# Side-chain changes in a minibinder against a Bacillota eL8/eL30/eS12/Gadd45 domain protein

The target was a ribosomal protein eL8/eL30/eS12/Gadd45 domain-containing protein from Bacillota, and the binder was a miniprotein of 73 residues.

Target sequence: MINQTTKILQLLGLIRRAGQLVTGEGDVIKAMQQQQTRLVFLAADAGAATQKKFRDKANTYQVTLCEDFTRLELSQALGQSRSSVAITQAGFTKKLLQLLEQTN

Starting design: SRREAETTANDAIELLEELTDDPQEEVDEVRRGFRRLAAPFAGDPVLGRRITETAERVLPIVARQAAARRAAQ

A model of the two together, with the target as the first chain:
């Protein structure tokens, strides 16, 4: 049995290889501002100031913000140390949102 | 391992199939993404063929959707 949380993290790794996500706080914020993303992951253990910044930006630009995964989980999925990720392909976003709904 | 390779290929196929649900998708972006997703399987004729066959089905659908979008503007 594969739970949806593990599936989501595995798909993030594939989406990175496909070149259809951006990482790095500055690049993720820019992607939201430029309407290049509708789904952003932020590490659950990010600092409060960072959490507030991302929540405010996501609300302003109507982006779904997922805070369900730790920095360690996101970093392992992406193969590098990262605390935020923006998905830039609409079909992949749709798949991830479906899995997130099933997790909750 | 072989099990890990199969799981990864199945996930890649799922992602490719989701591209037909997006009427805004560009065929050149899909083609580039497919090549990146398929590259690790170049030495595996079974899994590589599965991914290639999926892309061969998906790309024409994406191309038709893109053409329909342009005609409707």
């Amino acid at each position: 049995m594969i739970n949806q949380t593990t599936k989501i993290l595995q798909l993030l790794g594939l989406i990175r290889r496909a070149g259809q996500l951006v990482t790095g706080e500055g690049d993720v914020i820019k992607a939201m501002q430029q309407q290049q993303t509708r789904l952003v992951f932020l590490a659950a253990d990010a600092g409060a100031a960072t959490q507030k910044k991302f929540r405010d930006k996501a609300n302003t630009y109507q982006v779904t913000l997922c805070e369900d995964f730790t920095r360690l989980e996101l970093s392992q999925a992406l193969g590098q140390s990262r605390s935020s990720v923006a998905i830039t392909q609409a079909g992949f976003t749709k798949k991830l949102l479906q899995l997130l709904e099933q997790t909750n | 391992s072989r099990r890990e390779a199969e799981t990864t290929a199945n996930d890649a196929i799922e992602l490719l199939e989701e591209l037909t649900d997006d009427p805004q998708e560009e065929v050149d972006e899909v083609r580039r993404g497919f090549r990146r997703l398929a590259a690790p399987f170049a030495g595996d004729p079974v899994l590589g063929r599965r991914i290639t066959e999926t892309a061969e089905r998906v790309l024409p659908i994406v191309a038709r959707q893109a053409a329909a979008r342009r005609a409707a503007q």

## The site

The site centered on a hydrophobic patch formed by target helix residues L11, L14, I15, A18 and F92. Around it lay the target's basic K7, R17, K94 and K95 and its loop glutamines Q20 and Q89.

In the starting design, the binder's first helix laid L15 and L19 on this patch, while its D11, E14 and D21 formed salt bridges with target lysines. The following loop reached target Q89 and A90, and the second helix contributed binder R36 and L37. All structures and outcomes here were computed, so experiments might show different effects on binding.

## T8F

T8F, in the first helix, scored below the starting design and was not kept. The threonine had only grazed target L14, and with phenylalanine the binder could not be placed reliably. The ring may have been too bulky for this edge of the interface.

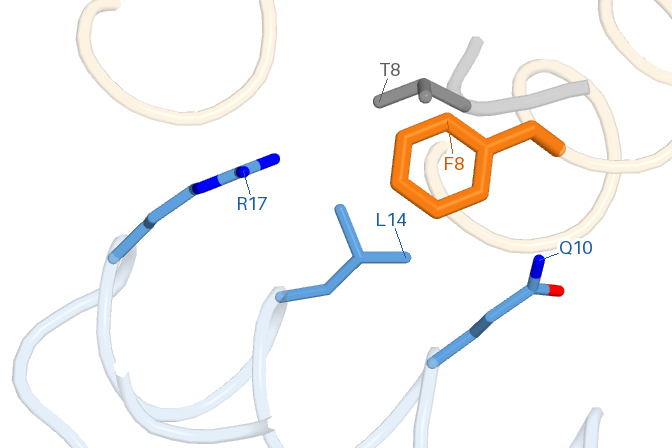
T8F is shown with the old side chain in gray, the new one in orange, and target Q10, L14 and R17 in blue. Throughout, dashed lines are the polar contacts of just the one model drawn; the discussion ignores those that don't recur across predictions.

## E18D

Shortening a first-helix acid through E18D was predicted to be severely damaging. The glutamate had rested against target G91 and K95, whereas the aspartate candidate had no dependable binding geometry. Since the charge was unchanged, aspartate's shorter reach or weaker helix preference was a plausible cause.

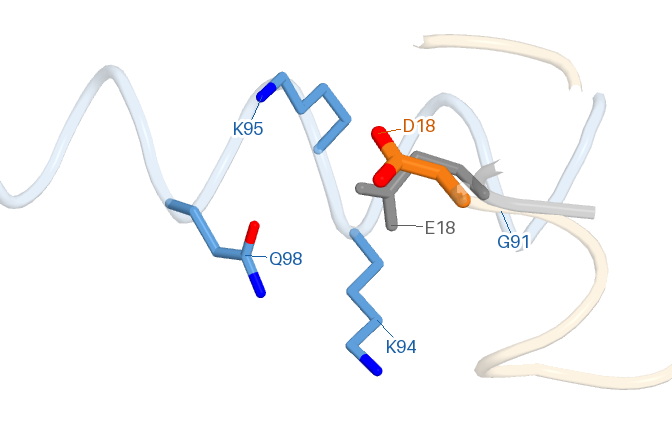
E18D is laid onto the earlier design's pose, beside target G91, K94, K95 and Q98.

## D11L

D11L, also in the first helix, gave a better predicted binder, which became the best design so far. Leucine gave up the salt bridge to target K7 but kept the packing against target K7, L11 and L14, and added Q10. Elsewhere, binder T20, D22 and E25 gained hydrogen bonds to target Q89, A90 and Q20, respectively. Covering the target leucines with a nonpolar group was apparently worth more than the ion pair.

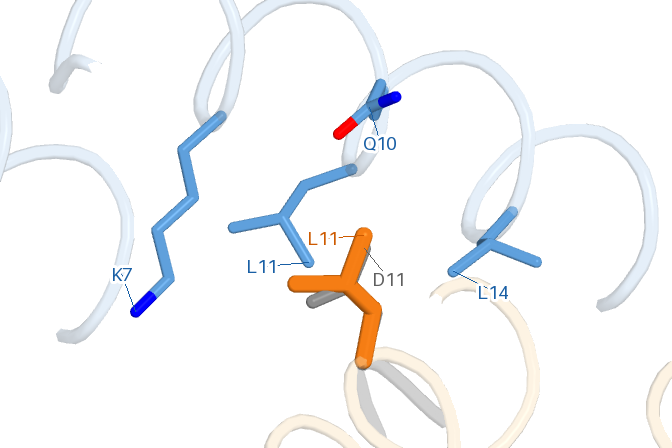
D11L is shown with target K7, Q10, L11 and L14.

## E29S

In the second helix, E29S was predicted to be tolerated, with no gain to carry forward. Glutamate and serine both merely brushed target Q20, suggesting that little depended on this side chain.

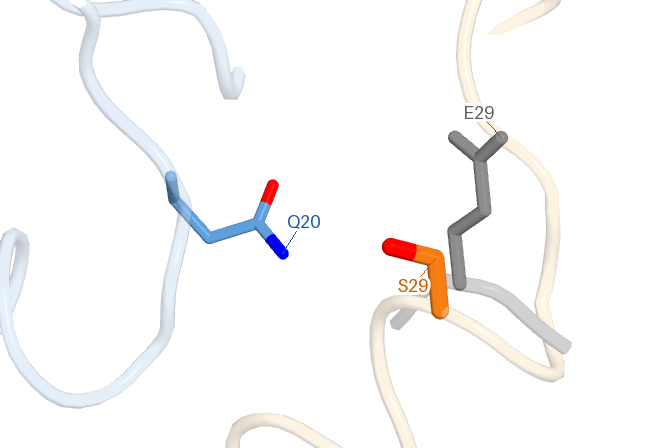
E29S appears beside target Q20.

## Q24E

The loop change Q24E was computed to be unfavorable. Glutamine had made glancing contact with target Q35 and Q36, while glutamate found no lasting partner. Binder D22 also lost its hydrogen bond to the backbone of target A90, so another charge may have unsettled an already acidic loop.

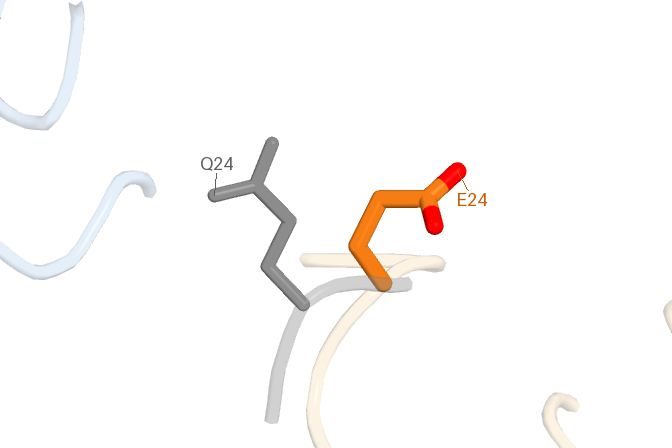
Q24E is shown with the old binder laid onto the new pose and no target residue near enough to draw.

## L11P

Replacing the binder's L11 with proline was expected to hurt greatly. Leucine had lain against target K7, Q10, L11 and L14, and no reliable complex emerged for L11P. Proline lacks the amide hydrogen needed for helical hydrogen bonding, so it probably distorted the first helix as well as removing packing surface.

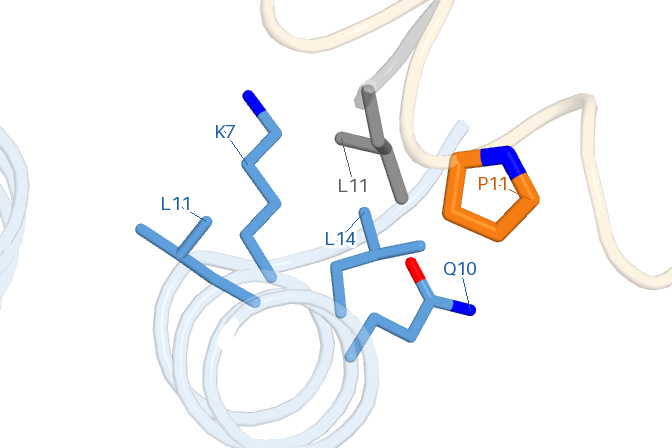
L11P is shown with target K7, Q10, L11 and L14.

## A12I

A12I, in the first helix, scored far above the best design so far and was carried forward with D11L. Alanine had scarcely reached target L14, whereas isoleucine packed against it, and binder L15 ceased to do so. Binder R36 gained a hydrogen bond to the backbone of target R17. The larger hydrocarbon likely filled space left empty beside the target leucine.

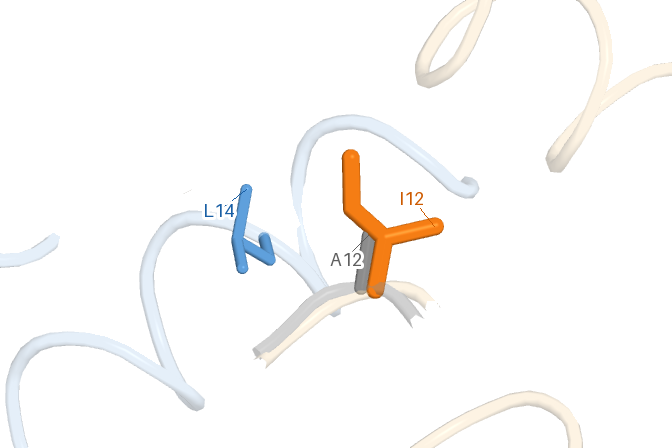
A12I appears beside target L14.

## L37F

The second-helix change L37F made a far poorer predicted binder. Leucine had fitted against target L14, R17 and A18, but the phenylalanine candidate could not be positioned with confidence. Both residues are hydrophobic, which pointed to the size or shape of the ring as the difficulty.

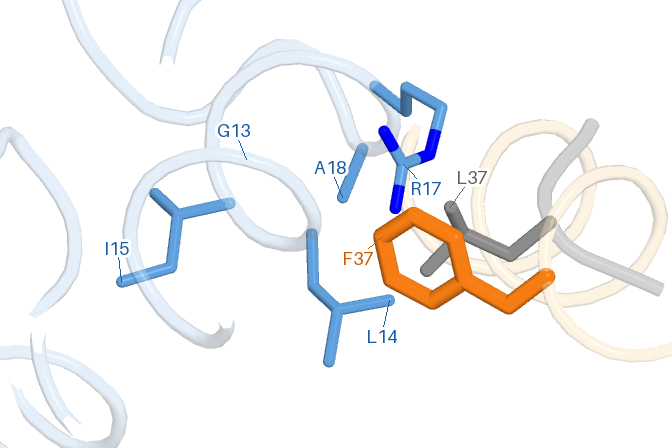
L37F is shown with target G13, L14, I15, R17 and A18.

## E18I

E18I scored about level with the best design so far and was not adopted. Isoleucine kept the contacts with target G91 and K95 and added F92, while binder L15 regained target L14. However, binder L19 lost its packing on target Q89, and binder D22 and E25 lost hydrogen bonds to target A90 and Q20. The gains and losses may have canceled.

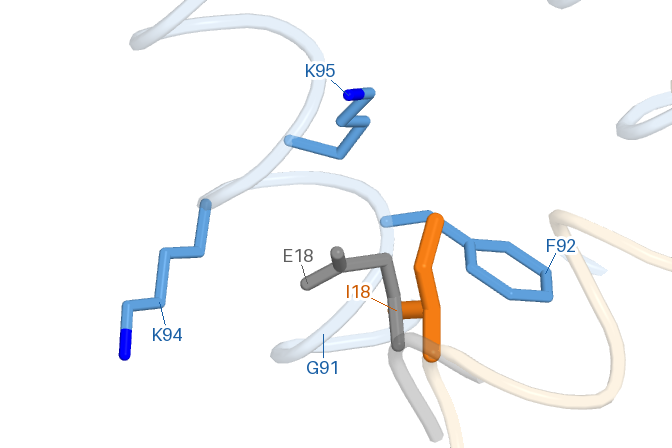
E18I is shown with target G91, F92, K94 and K95.

## T7Q

Early in the first helix, T7Q was computed to be neutral and was left aside. A faint contact with target Q10 gave way to an equally faint one with target I2, as might be expected at the periphery of a site.

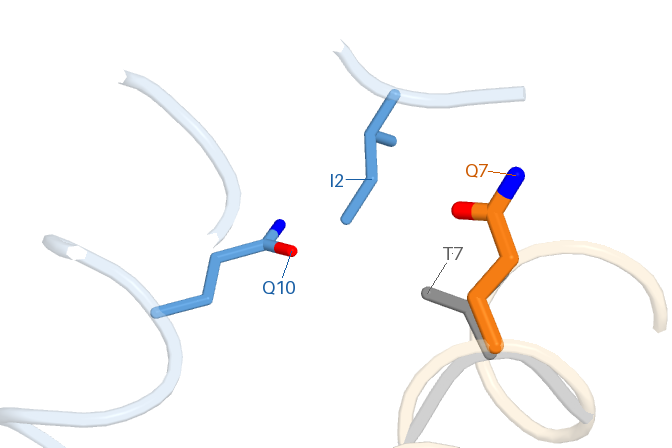
T7Q appears with target I2 and Q10.

## L15A

L15A, in the first helix, was predicted to be highly damaging. Leucine had spanned target L11, I15 and F92 at the center of the patch, and with alanine the binder's placement became uncertain. A methyl group was presumably too small to bridge these residues.

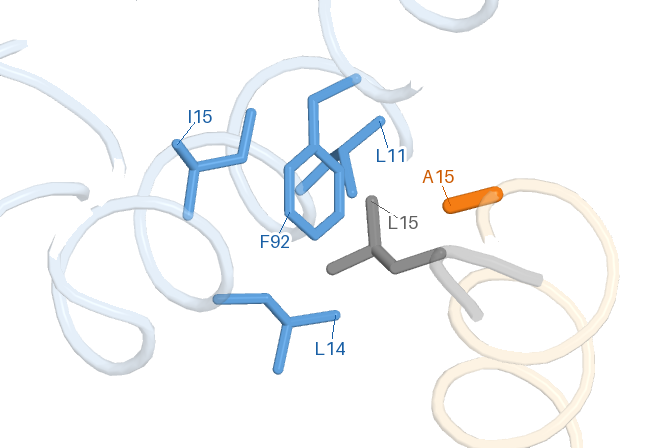
L15A is shown with target L11, L14, I15 and F92.

## E18A

E18A was predicted to be advantageous and joined D11L+A12I in the best design so far. Alanine kept the glutamate's contact with target K95 but not G91, and binder L15 again packed against target L14. A small residue that favors helices may have let the neighboring side chains settle better. That reading also fitted aspartate and isoleucine, both larger and less helix-favoring than alanine.

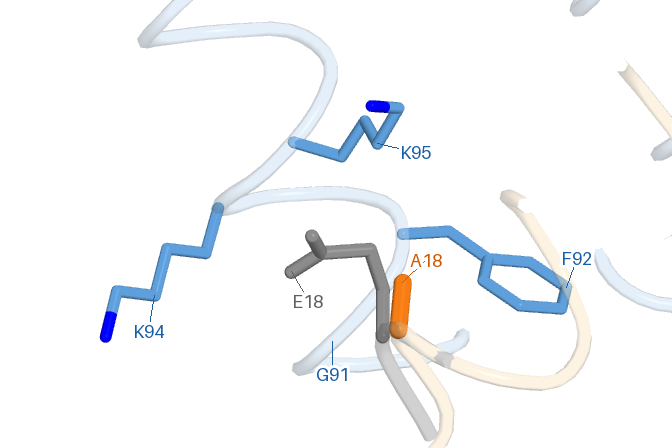
E18A is shown with target G91, F92, K94 and K95.

## G33I

G33I, in the second helix, was computed to be favorable and was also kept. Glycine had hardly met target R17 and A18, whereas isoleucine rested on target A18 and Q20. Binder D21 gained packing and a salt bridge with target K94, and binder D22 a hydrogen bond to target Q89. In exchange, binder A18 left target K95, and binder T20 lost hydrogen bonds to target Q89 and G91. Added nonpolar contact and a less flexible helix could both have contributed.

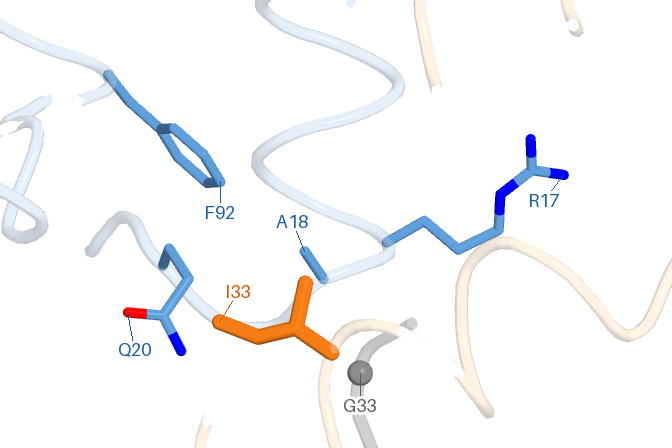
G33I is shown with target R17, A18, Q20 and F92.

## L11F

The binder change L11F was predicted to be tolerated without benefit, so leucine stayed. The ring retained target K7, Q10 and L11 and traded target L14 for I2. One hydrophobic contact seemed to substitute for the other.

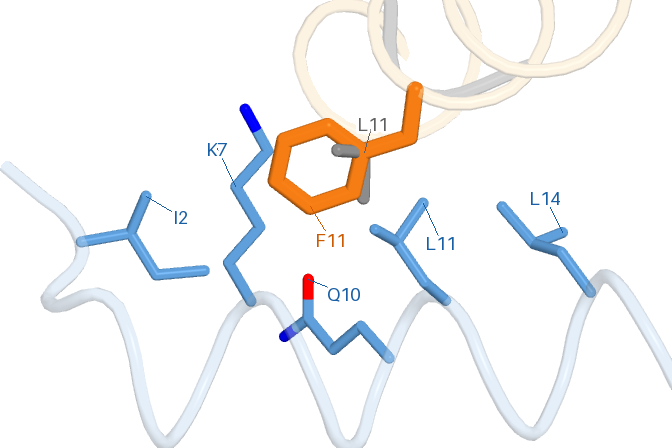
L11F appears with target I2, K7, Q10, L11 and L14.

## E14D

E14D, in the first helix, was expected neither to help nor to hurt, and was not retained. Glutamate had formed salt bridges with target K7 and K95, while aspartate kept only the bridge and packing with K95. Reaching both lysines appeared unnecessary.

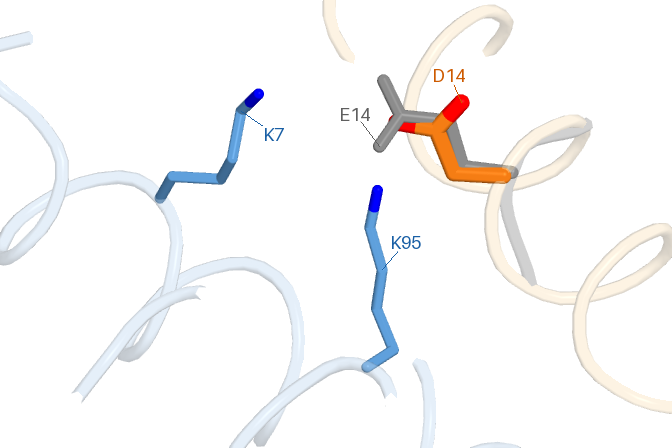
E14D is shown with target K7 and K95.

## E29N

E29N gave a comparable predicted binder, leaving the best design so far unchanged. By this stage binder E29 formed a hydrogen bond to target Q20, which asparagine only skimmed. The bond was probably worth little, as is common where water competes for polar groups.

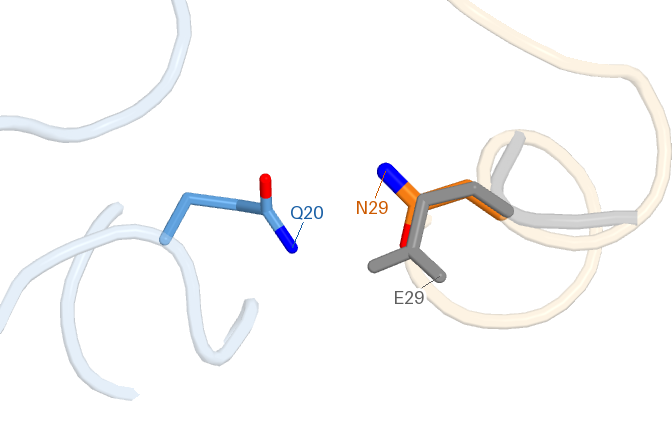
E29N appears beside target Q20.

## I12Q

I12Q scored far below the best design so far. Glutamine still lay against target L14, as isoleucine had, but binder D22 lost its packing on target Q89 and its hydrogen bond to the backbone of target A90. The local contact did not explain so large a drop, although burying a polar amide against leucine may have been costly.

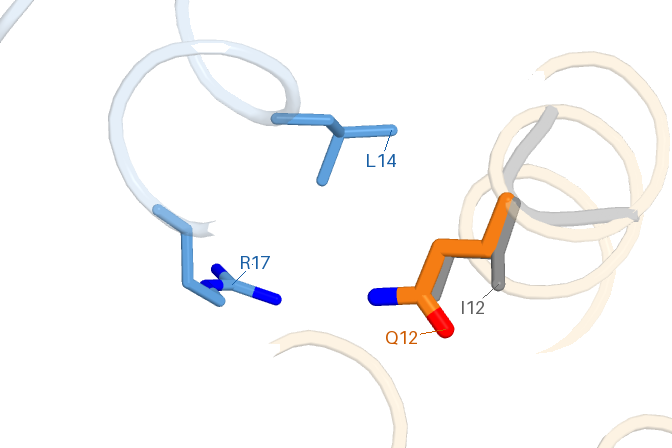
I12Q is shown with target L14 and R17.

## D11L+A12I+E18A+G33I

The best design overall carried D11L+A12I+E18A+G33I. It was a far better predicted binder than the starting design, and its interface was modeled with confidence.

Final sequence: SRREAETTANLIIELLEALTDDPQEEVDEVRRIFRRLAAPFAGDPVLGRRITETAERVLPIVARQAAARRAAQ

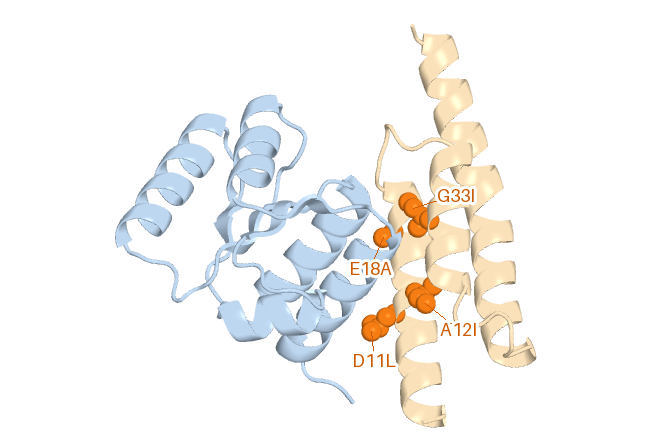
The final complex is shown with the target in pale blue, the binder in pale orange, and the side chains of D11L+A12I+E18A+G33I as orange spheres.

## What the target wanted from a binder

The predictions favored aliphatic side chains over the hydrophobic patch. Binder L15 covered its center, I12 met target L14, and binder I33 and L37 both lay against target A18. Binder position 11 accepted leucine or phenylalanine. Position 18 did best with alanine, which finally sat against target G91 and F92.

Polar contacts ringed this core, with binder E14 and D21 pairing with target lysines, D22 and E25 bonding to target Q89, and R36 bonding to the target backbone. Only E14 among these was varied, and it tolerated shortening. Binder positions 7 and 29 also accepted the polar replacements tried.

The predictions argued against phenylalanine at binder positions 8 and 37, proline at 11, glutamine at 12, alanine at 15, aspartate at 18 and an added acid at 24. They favored intact helices bearing nonpolar groups sized to the available space, even at the price of a salt bridge.